Mutating a minibinder against a UPF0102 protein

The target was the UPF0102 protein US96_C0013G0009 from the Microgenomates group, or possibly one domain of it: MSEIQARRDHGEKLEFMKISNPTARMGEDLAANFLKKKGYKIIDRNFRLGYGEIDIIAVKKNTLVFVEVKTRRGSLYGTPFEQISSNKLRTIVRTAQFYKLNNPKLPGSLRIDAIGVILDENMNLKDLQHIENITL

The starting design was a minibinder of 77 residues: QIFLDNLSDEFIRDLAADLLGMLAEALRDADRDDDRDRRDFRREIAIIARIFRRYGRFFWRRMSDDERRAFIAFLRR

Folding the sequences together gives this model.
Amino acid sequence: MSEIQARRDHGEKLEFMKISNPTARMGEDLAANFLKKKGYKIIDRNFRLGYGEIDIIAVKKNTLVFVEVKTRRGSLYGTPFEQISSNKLRTIVRTAQFYKLNNPKLPGSLRIDAIGVILDENMNLKDLQHIENITL
Amino acid sequence: QIFLDNLSDEFIRDLAADLLGMLAEALRDADRDDDRDRRDFRREIAIIARIFRRYGRFFWRRMSDDERRAFIAFLRR
Repeated sequence: MSEIQARRDHGEKLEFMKISNPTARMGEDLAANFLKKKGYKIIDRNFRLGYGEIDIIAVKKNTLVFVEVKTRRGSLYGTPFEQISSNKLRTIVRTAQFYKLNNPKLPGSLRIDAIGVILDENMNLKDLQHIENITL
Repeated sequence: QIFLDNLSDEFIRDLAADLLGMLAEALRDADRDDDRDRRDFRREIAIIARIFRRYGRFFWRRMSDDERRAFIAFLRR
């Protein structure tokens, strides 16, 4: 199914963004499953506030972890995970701060992670790279 | 990494400004879009209100008079 493009003008339902990218959705599901197998508890997904978006929010031990997922399809040899721009990272950090303020009982130790997902042409998992604490 | 424990005056001011801006935008968009699913805007407004109620005195000291009036008006809705 192709990505549904929606227009935000006039409030019509056809403007509604339902699925932005099937490849991105597959990658997020794979990332969530990967995190679960690593002992993370997924507590929220696709959190949005203002212009900020966080793909996966999880807890492991005493750390509240906010995960940005990047998904690509194709043949990539040894390509490093694409760096997240400083502006995007700043937005992720601010959105994470709002999430914690709205959930005071969650752990106070916050961490921003990235997961890179590479799919082959058949949408099968080719590689997955988890980078912890990308604010360092 | 515990950045919420550092509630400096500059941090609180920036946070309050961002929250007020998001609130104004959400209220404005809710007025214009009568055919849209309004649950996302209500959810955002509720989150912002909850943060202000919980941390309001820290934000209050950094607000202008106009921002304070807008905040009080919002709390009465």

The site had two main parts. A target helix presented R94, Q97, F98, K100, L101 and N102, and a strand carried F47, R48 and L49 into a loop at G50 and Y51. Target K13, P104, G108 and L110 completed the surface. The binder met it with an N-terminal loop, bearing F3 and L4, and two helices. Its first helix lay across target R94 and F98, while its second ran from target L49 toward L101. All structures and binding outcomes described here were computed, and none was measured.

Round 1 paired the binder mutations F3L and R50H, and predicted affinity was lower than for the starting design. Binder F3 had rested against target Q97 and L110, but the smaller leucine kept no lasting contact. In the second helix, R50 had only grazed target N102, whereas histidine lay against it and hydrogen-bonded to its backbone. Losing the aromatic ring may have outweighed that gain, although the round did not separate the two effects. Both mutations were dropped.

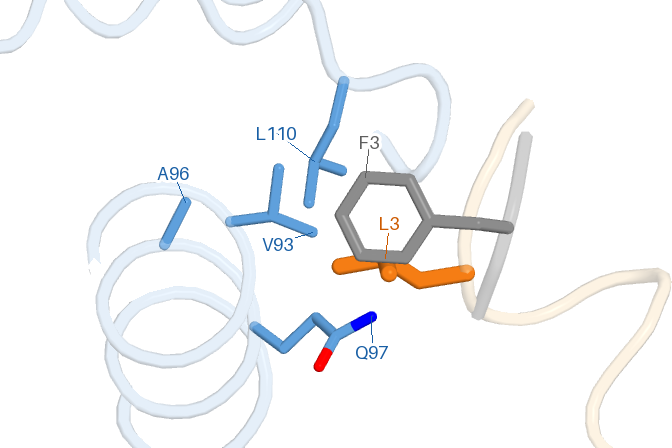
F3L is shown with target V93, A96, Q97 and L110, with the old side chain in gray, the new one in orange and the target residues in blue. Only one of the repeated predictions is pictured each time, with dashes for its possible hydrogen bonds; the text follows the consensus of the predictions, so the two can differ.

Round 2 tried D40Q in the binder's second helix, and predicted affinity was about the same. The aspartate had made no persistent contact, while the longer, neutral glutamine reached the backbone of target R48 with a hydrogen bond. The binder also moved, and its R54 gained a hydrogen bond to the backbone of target N102. Exposed polar groups already bond to water, which may explain why the new bonds brought no net benefit. D40 was retained.

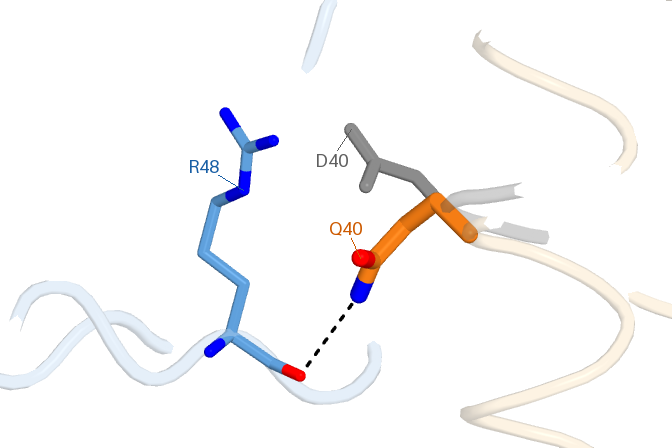
D40Q is shown with target R48.

In round 3 the binder's first helix received D18I, and the variant was predicted to bind worse. The aspartate had formed a salt bridge with target R94 and touched F98. Isoleucine touched both but could not pair with the arginine's charge. The binder settled differently: its L15 lost target R94, while its Q1 and I2 picked up contacts with target V93, S109 and L110. These apparently did not make up for the salt bridge, and D18 stayed.

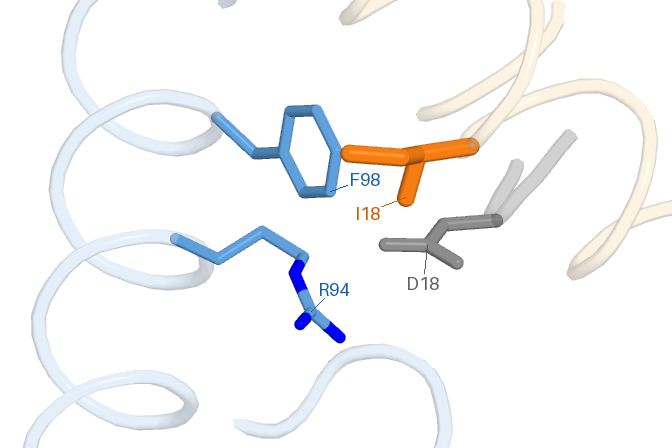
D18I is shown with target R94 and F98.

Round 4 made the mutation I47L in the binder's second helix, and the predicted effect was strongly negative. The isoleucine had fitted against target F47, L49 and N102, where the strand and helix came together. The leucine variant could not be placed reliably on the target, so its contacts were unknown. The two side chains are the same size but branch at different carbons, which suggested that shape mattered here as well as hydrophobicity. I47 was kept.

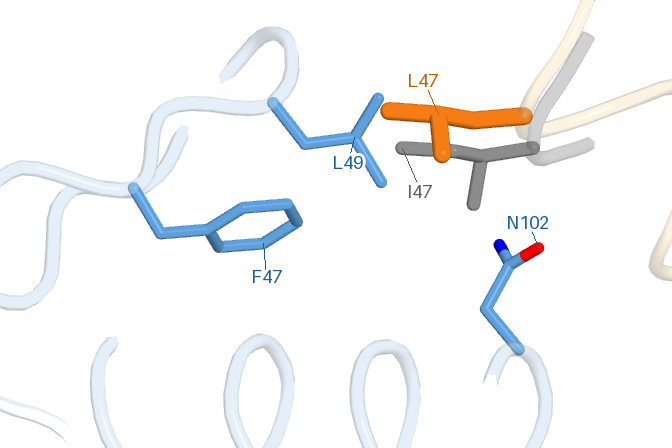
I47L is shown with target F47, L49 and N102.

Round 5 introduced F11T in the binder's first helix, and predicted affinity was higher. The phenylalanine had leaned on target Q97. The small, polar threonine made no regular contact, and the binder adjusted its position. Removing a bulky ring may have let the rest of the interface sit more comfortably, though the contacts alone did not establish this. The F11T variant became the best design so far.

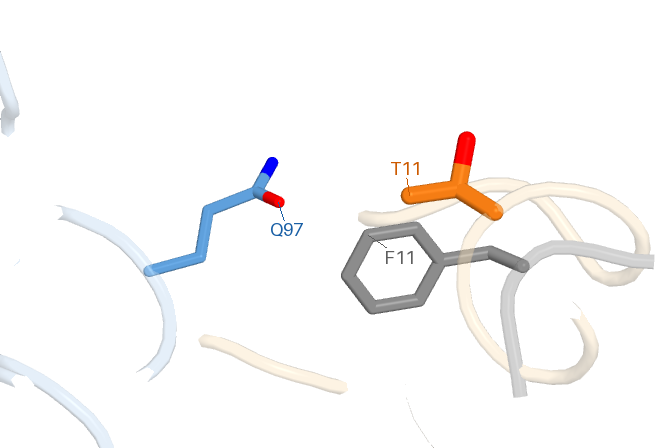
F11T is shown with target Q97.

Round 6 added F41A in the binder's second helix, and this variant was predicted to bind better than the best design so far. Neither side chain was in sustained contact with the target, so the interface offered no direct explanation. Alanine favors helices, and an effect on the binder's own fold was one possibility. F41A was carried forward with F11T.

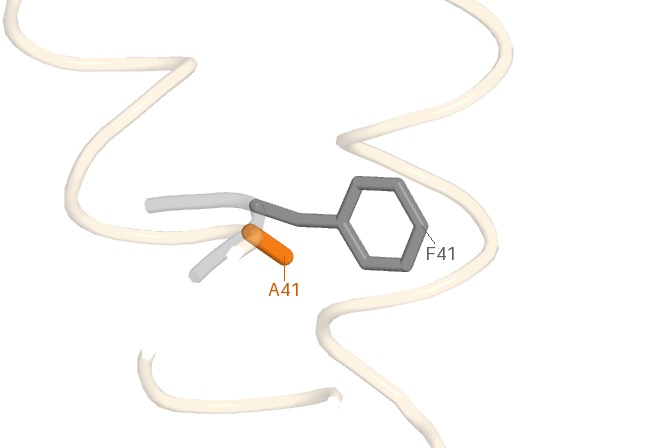
F41A is shown, with no target residue near enough to be drawn.

Round 7 combined L19I in the binder's first helix with I48M in its second, a pair that was expected to hurt. Position 19 touched target F98 with either side chain. Binder I48 had lain against target L49, and the more flexible methionine did not hold that contact. The lost packing was a plausible cause, but isoleucine might also have fitted less well against F98. Neither mutation could be blamed alone, and neither was kept.

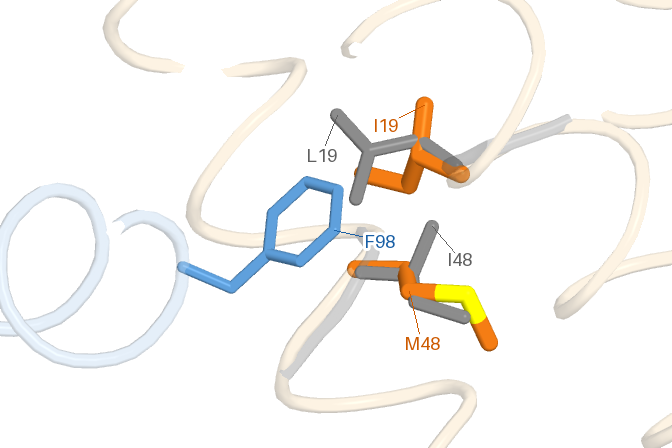
L19I and I48M are shown with target F98, with the old binder laid onto the new pose.

Round 8 returned to the binder's N-terminal loop with F3N, and the predicted effect was negative. In the best design so far, F3 lay among target Q97, K100, L101 and L110. Asparagine maintained none of these contacts, and the binder shifted, with its I2 now touching target L110. A short amide was probably a poor substitute for a ring on a surface formed by leucines and the carbon stems of polar side chains. F3 remained.

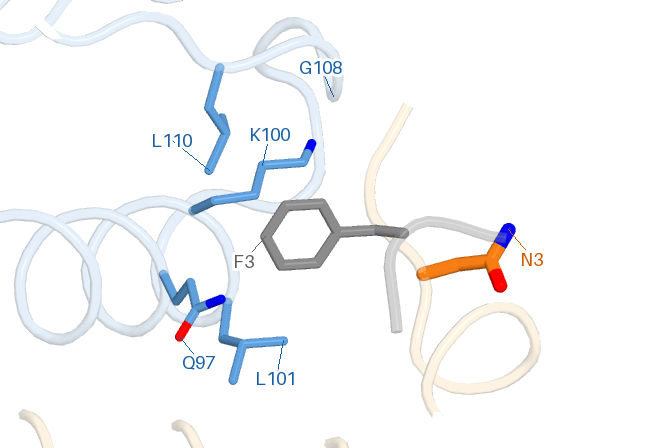
F3N is shown with target Q97, K100, L101, G108 and L110.

With Y55V in round 9, predicted affinity was far lower. This tyrosine in the binder's second helix had covered target L101, which the short valine scarcely reached. Binder F3 lost its contact with L101 as well. The mutation thus stripped packing from both sides of one hydrophobic target residue, a likely reason for the size of the drop. It was discarded.

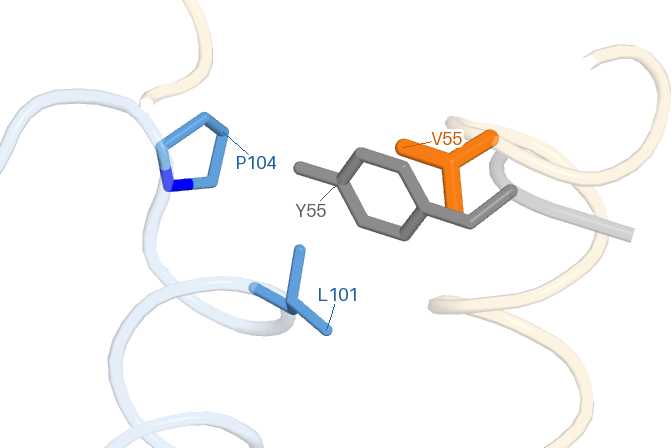
Y55V is shown with target L101 and P104.

Round 10 tested R36Q in the binder's second helix, and the predicted effect was neutral. In the starting design this arginine had been near target R8, a like charge, but in the best design so far it had no consistent target contact. Glutamine had none either. There was apparently little repulsion to relieve, and R36 was left in place.

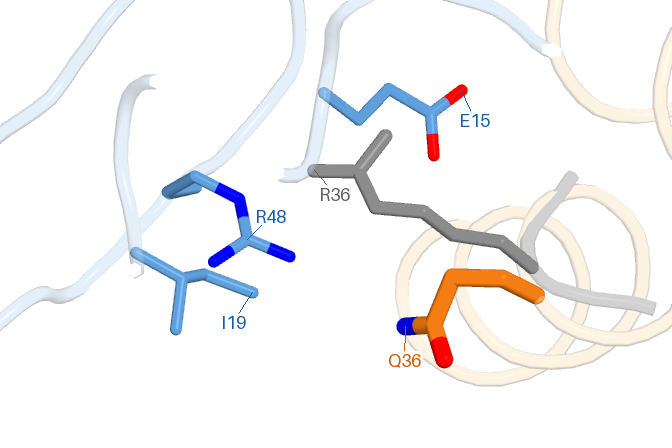
R36Q is shown with target E15, I19 and R48.

Round 11 brought E25V to the binder's first helix, and the variant was predicted to bind about as well as before. The glutamate had hydrogen-bonded to target Y51, while valine, short and nonpolar, did not engage the target. That bond at the rim of the site therefore seemed to contribute little. The design kept E25.

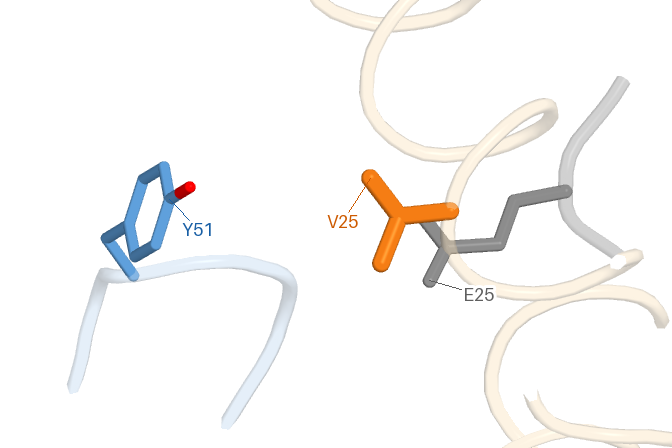
E25V is shown with target Y51.

In round 12, the binder mutation F3S was expected to hurt. Serine only brushed target G108, giving up the ring's contacts with target Q97, K100, L101 and L110. Binder I2 partly filled in, touching target V93 and L110 and forming a backbone hydrogen bond with the latter. As with asparagine, help from this neighbor did not appear to replace a large hydrophobic side chain, and F3 stayed.

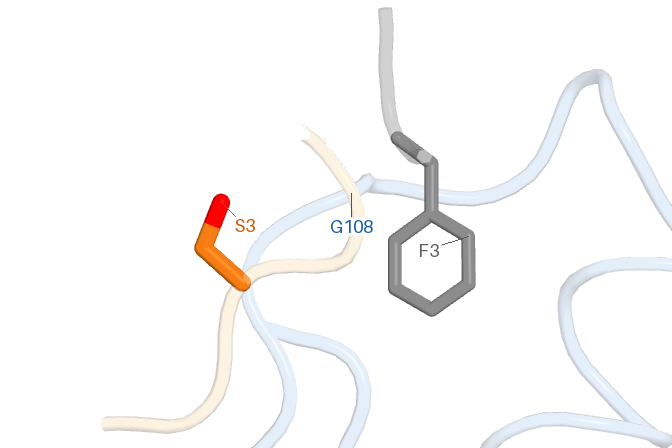
F3S is shown with target G108, with the old binder laid onto the new pose.

Round 13 examined Y55H in the binder, and predicted affinity was lower. Histidine preserved the tyrosine's contact with target L101 and added a hydrogen bond to its backbone, while binder R54 gained one to the backbone of target N102. The penalty was smaller than with valine. Together the two variants suggested that a ring was useful here, and that the larger tyrosine covered the leucine better than the polar histidine could. Y55 was retained.

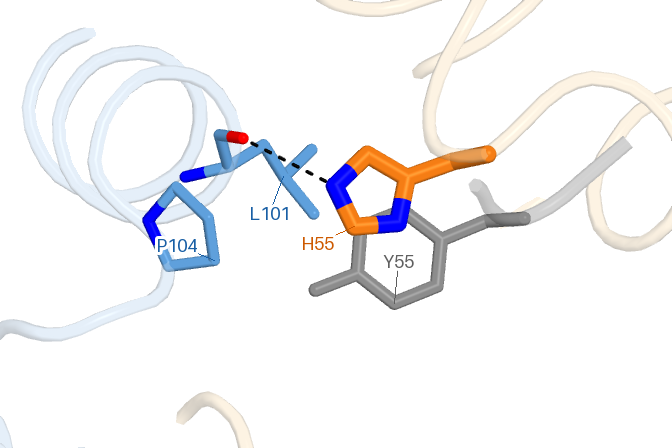
Y55H is shown with target L101 and P104.

Round 14 placed L19W in the binder's first helix, and the variant was predicted to bind far worse. The leucine had sat against target F98, in the middle of the site. With tryptophan, no trustworthy arrangement of the complex emerged. The large indole probably lacked room between the binder's helices and the target, though there were no contacts to confirm it. L19 stayed.

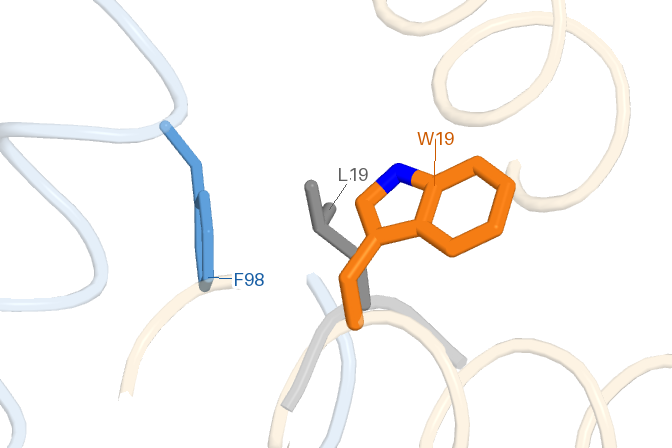
L19W is shown with target F98, with the variant laid onto the earlier design's pose.

Round 15 made L15Y in the same binder helix, with a negative predicted effect. Tyrosine touched target R94, Q97 and F98, just as leucine had, but its surroundings changed. Binder F3 lost target L110, and binder D18 traded its contact with target F98 for packing against R94. The bulkier ring seemed to disturb its neighbors without reaching anything new, and it was dropped.

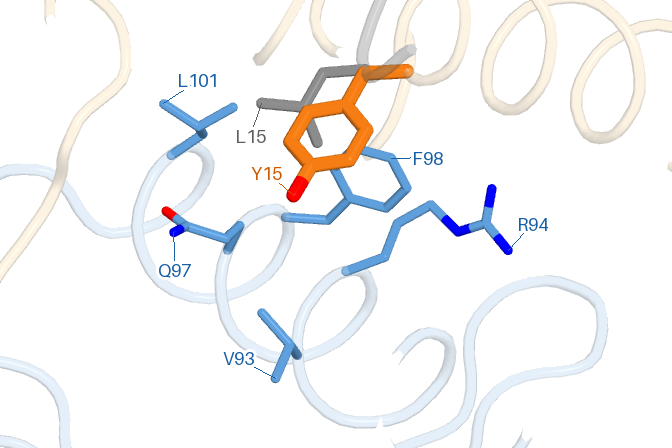
L15Y is shown with target V93, R94, Q97, F98 and L101.

Round 16 paired L15I with M22I, both in the binder's first helix, and predicted affinity was higher. Position 15 still touched target R94, Q97 and F98, and position 22 still touched target L49, G50 and F98. Binder D18 lost its contact with target F98, and binder I47 lost target F47, so the contacts did not explain the gain. Compact, less flexible isoleucines may have fitted the same surfaces more snugly, but neither mutation was tested alone. Both were carried forward.

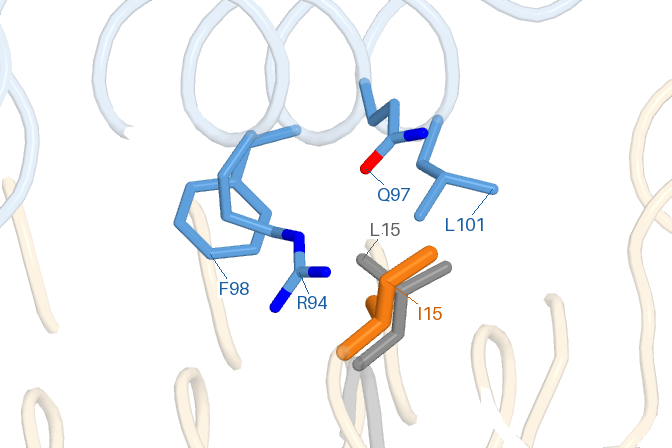
L15I is shown with target R94, Q97, F98 and L101.

The best design overall carried F11T, L15I, M22I and F41A. It was predicted to bind far better than the starting design, and its interface was modelled with confidence.

Its sequence was: QIFLDNLSDETIRDIAADLLGILAEALRDADRDDDRDRRDARREIAIIARIFRRYGRFFWRRMSDDERRAFIAFLRR

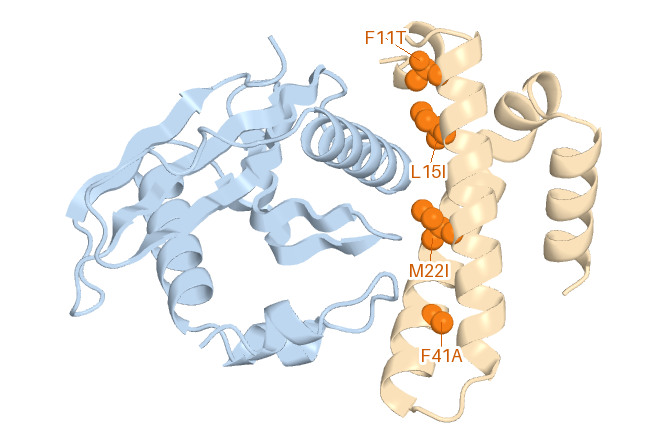
The whole final complex is shown with the target in pale blue, the binder in pale orange and the side chains that differ from the start as orange spheres.

The predictions favored a binder that covered target L49, F98 and L101 with closely fitted hydrophobic side chains. Around target F98 and L49, they favored medium-sized aliphatic residues: binder I15, L19, I22 and I47, accompanied by I48. Around target L101, they favored the large rings of binder F3 and Y55, alongside L4 and I51, which were never varied. An acidic residue at binder position 18, paired with target R94, was preferred to a hydrophobic one. Away from this core, they favored small residues over phenylalanine at binder positions 11 and 41, and were indifferent to the mutations tried at 25, 36 and 40.

The changes to avoid, by these predictions, were aromatic bulk at binder positions 15 and 19, smaller side chains at 3 and 55, loss of the charge at 18, and even the modest swap to leucine at 47. Extra hydrogen bonds to the target's backbone did not raise predicted affinity in any variant that gained them.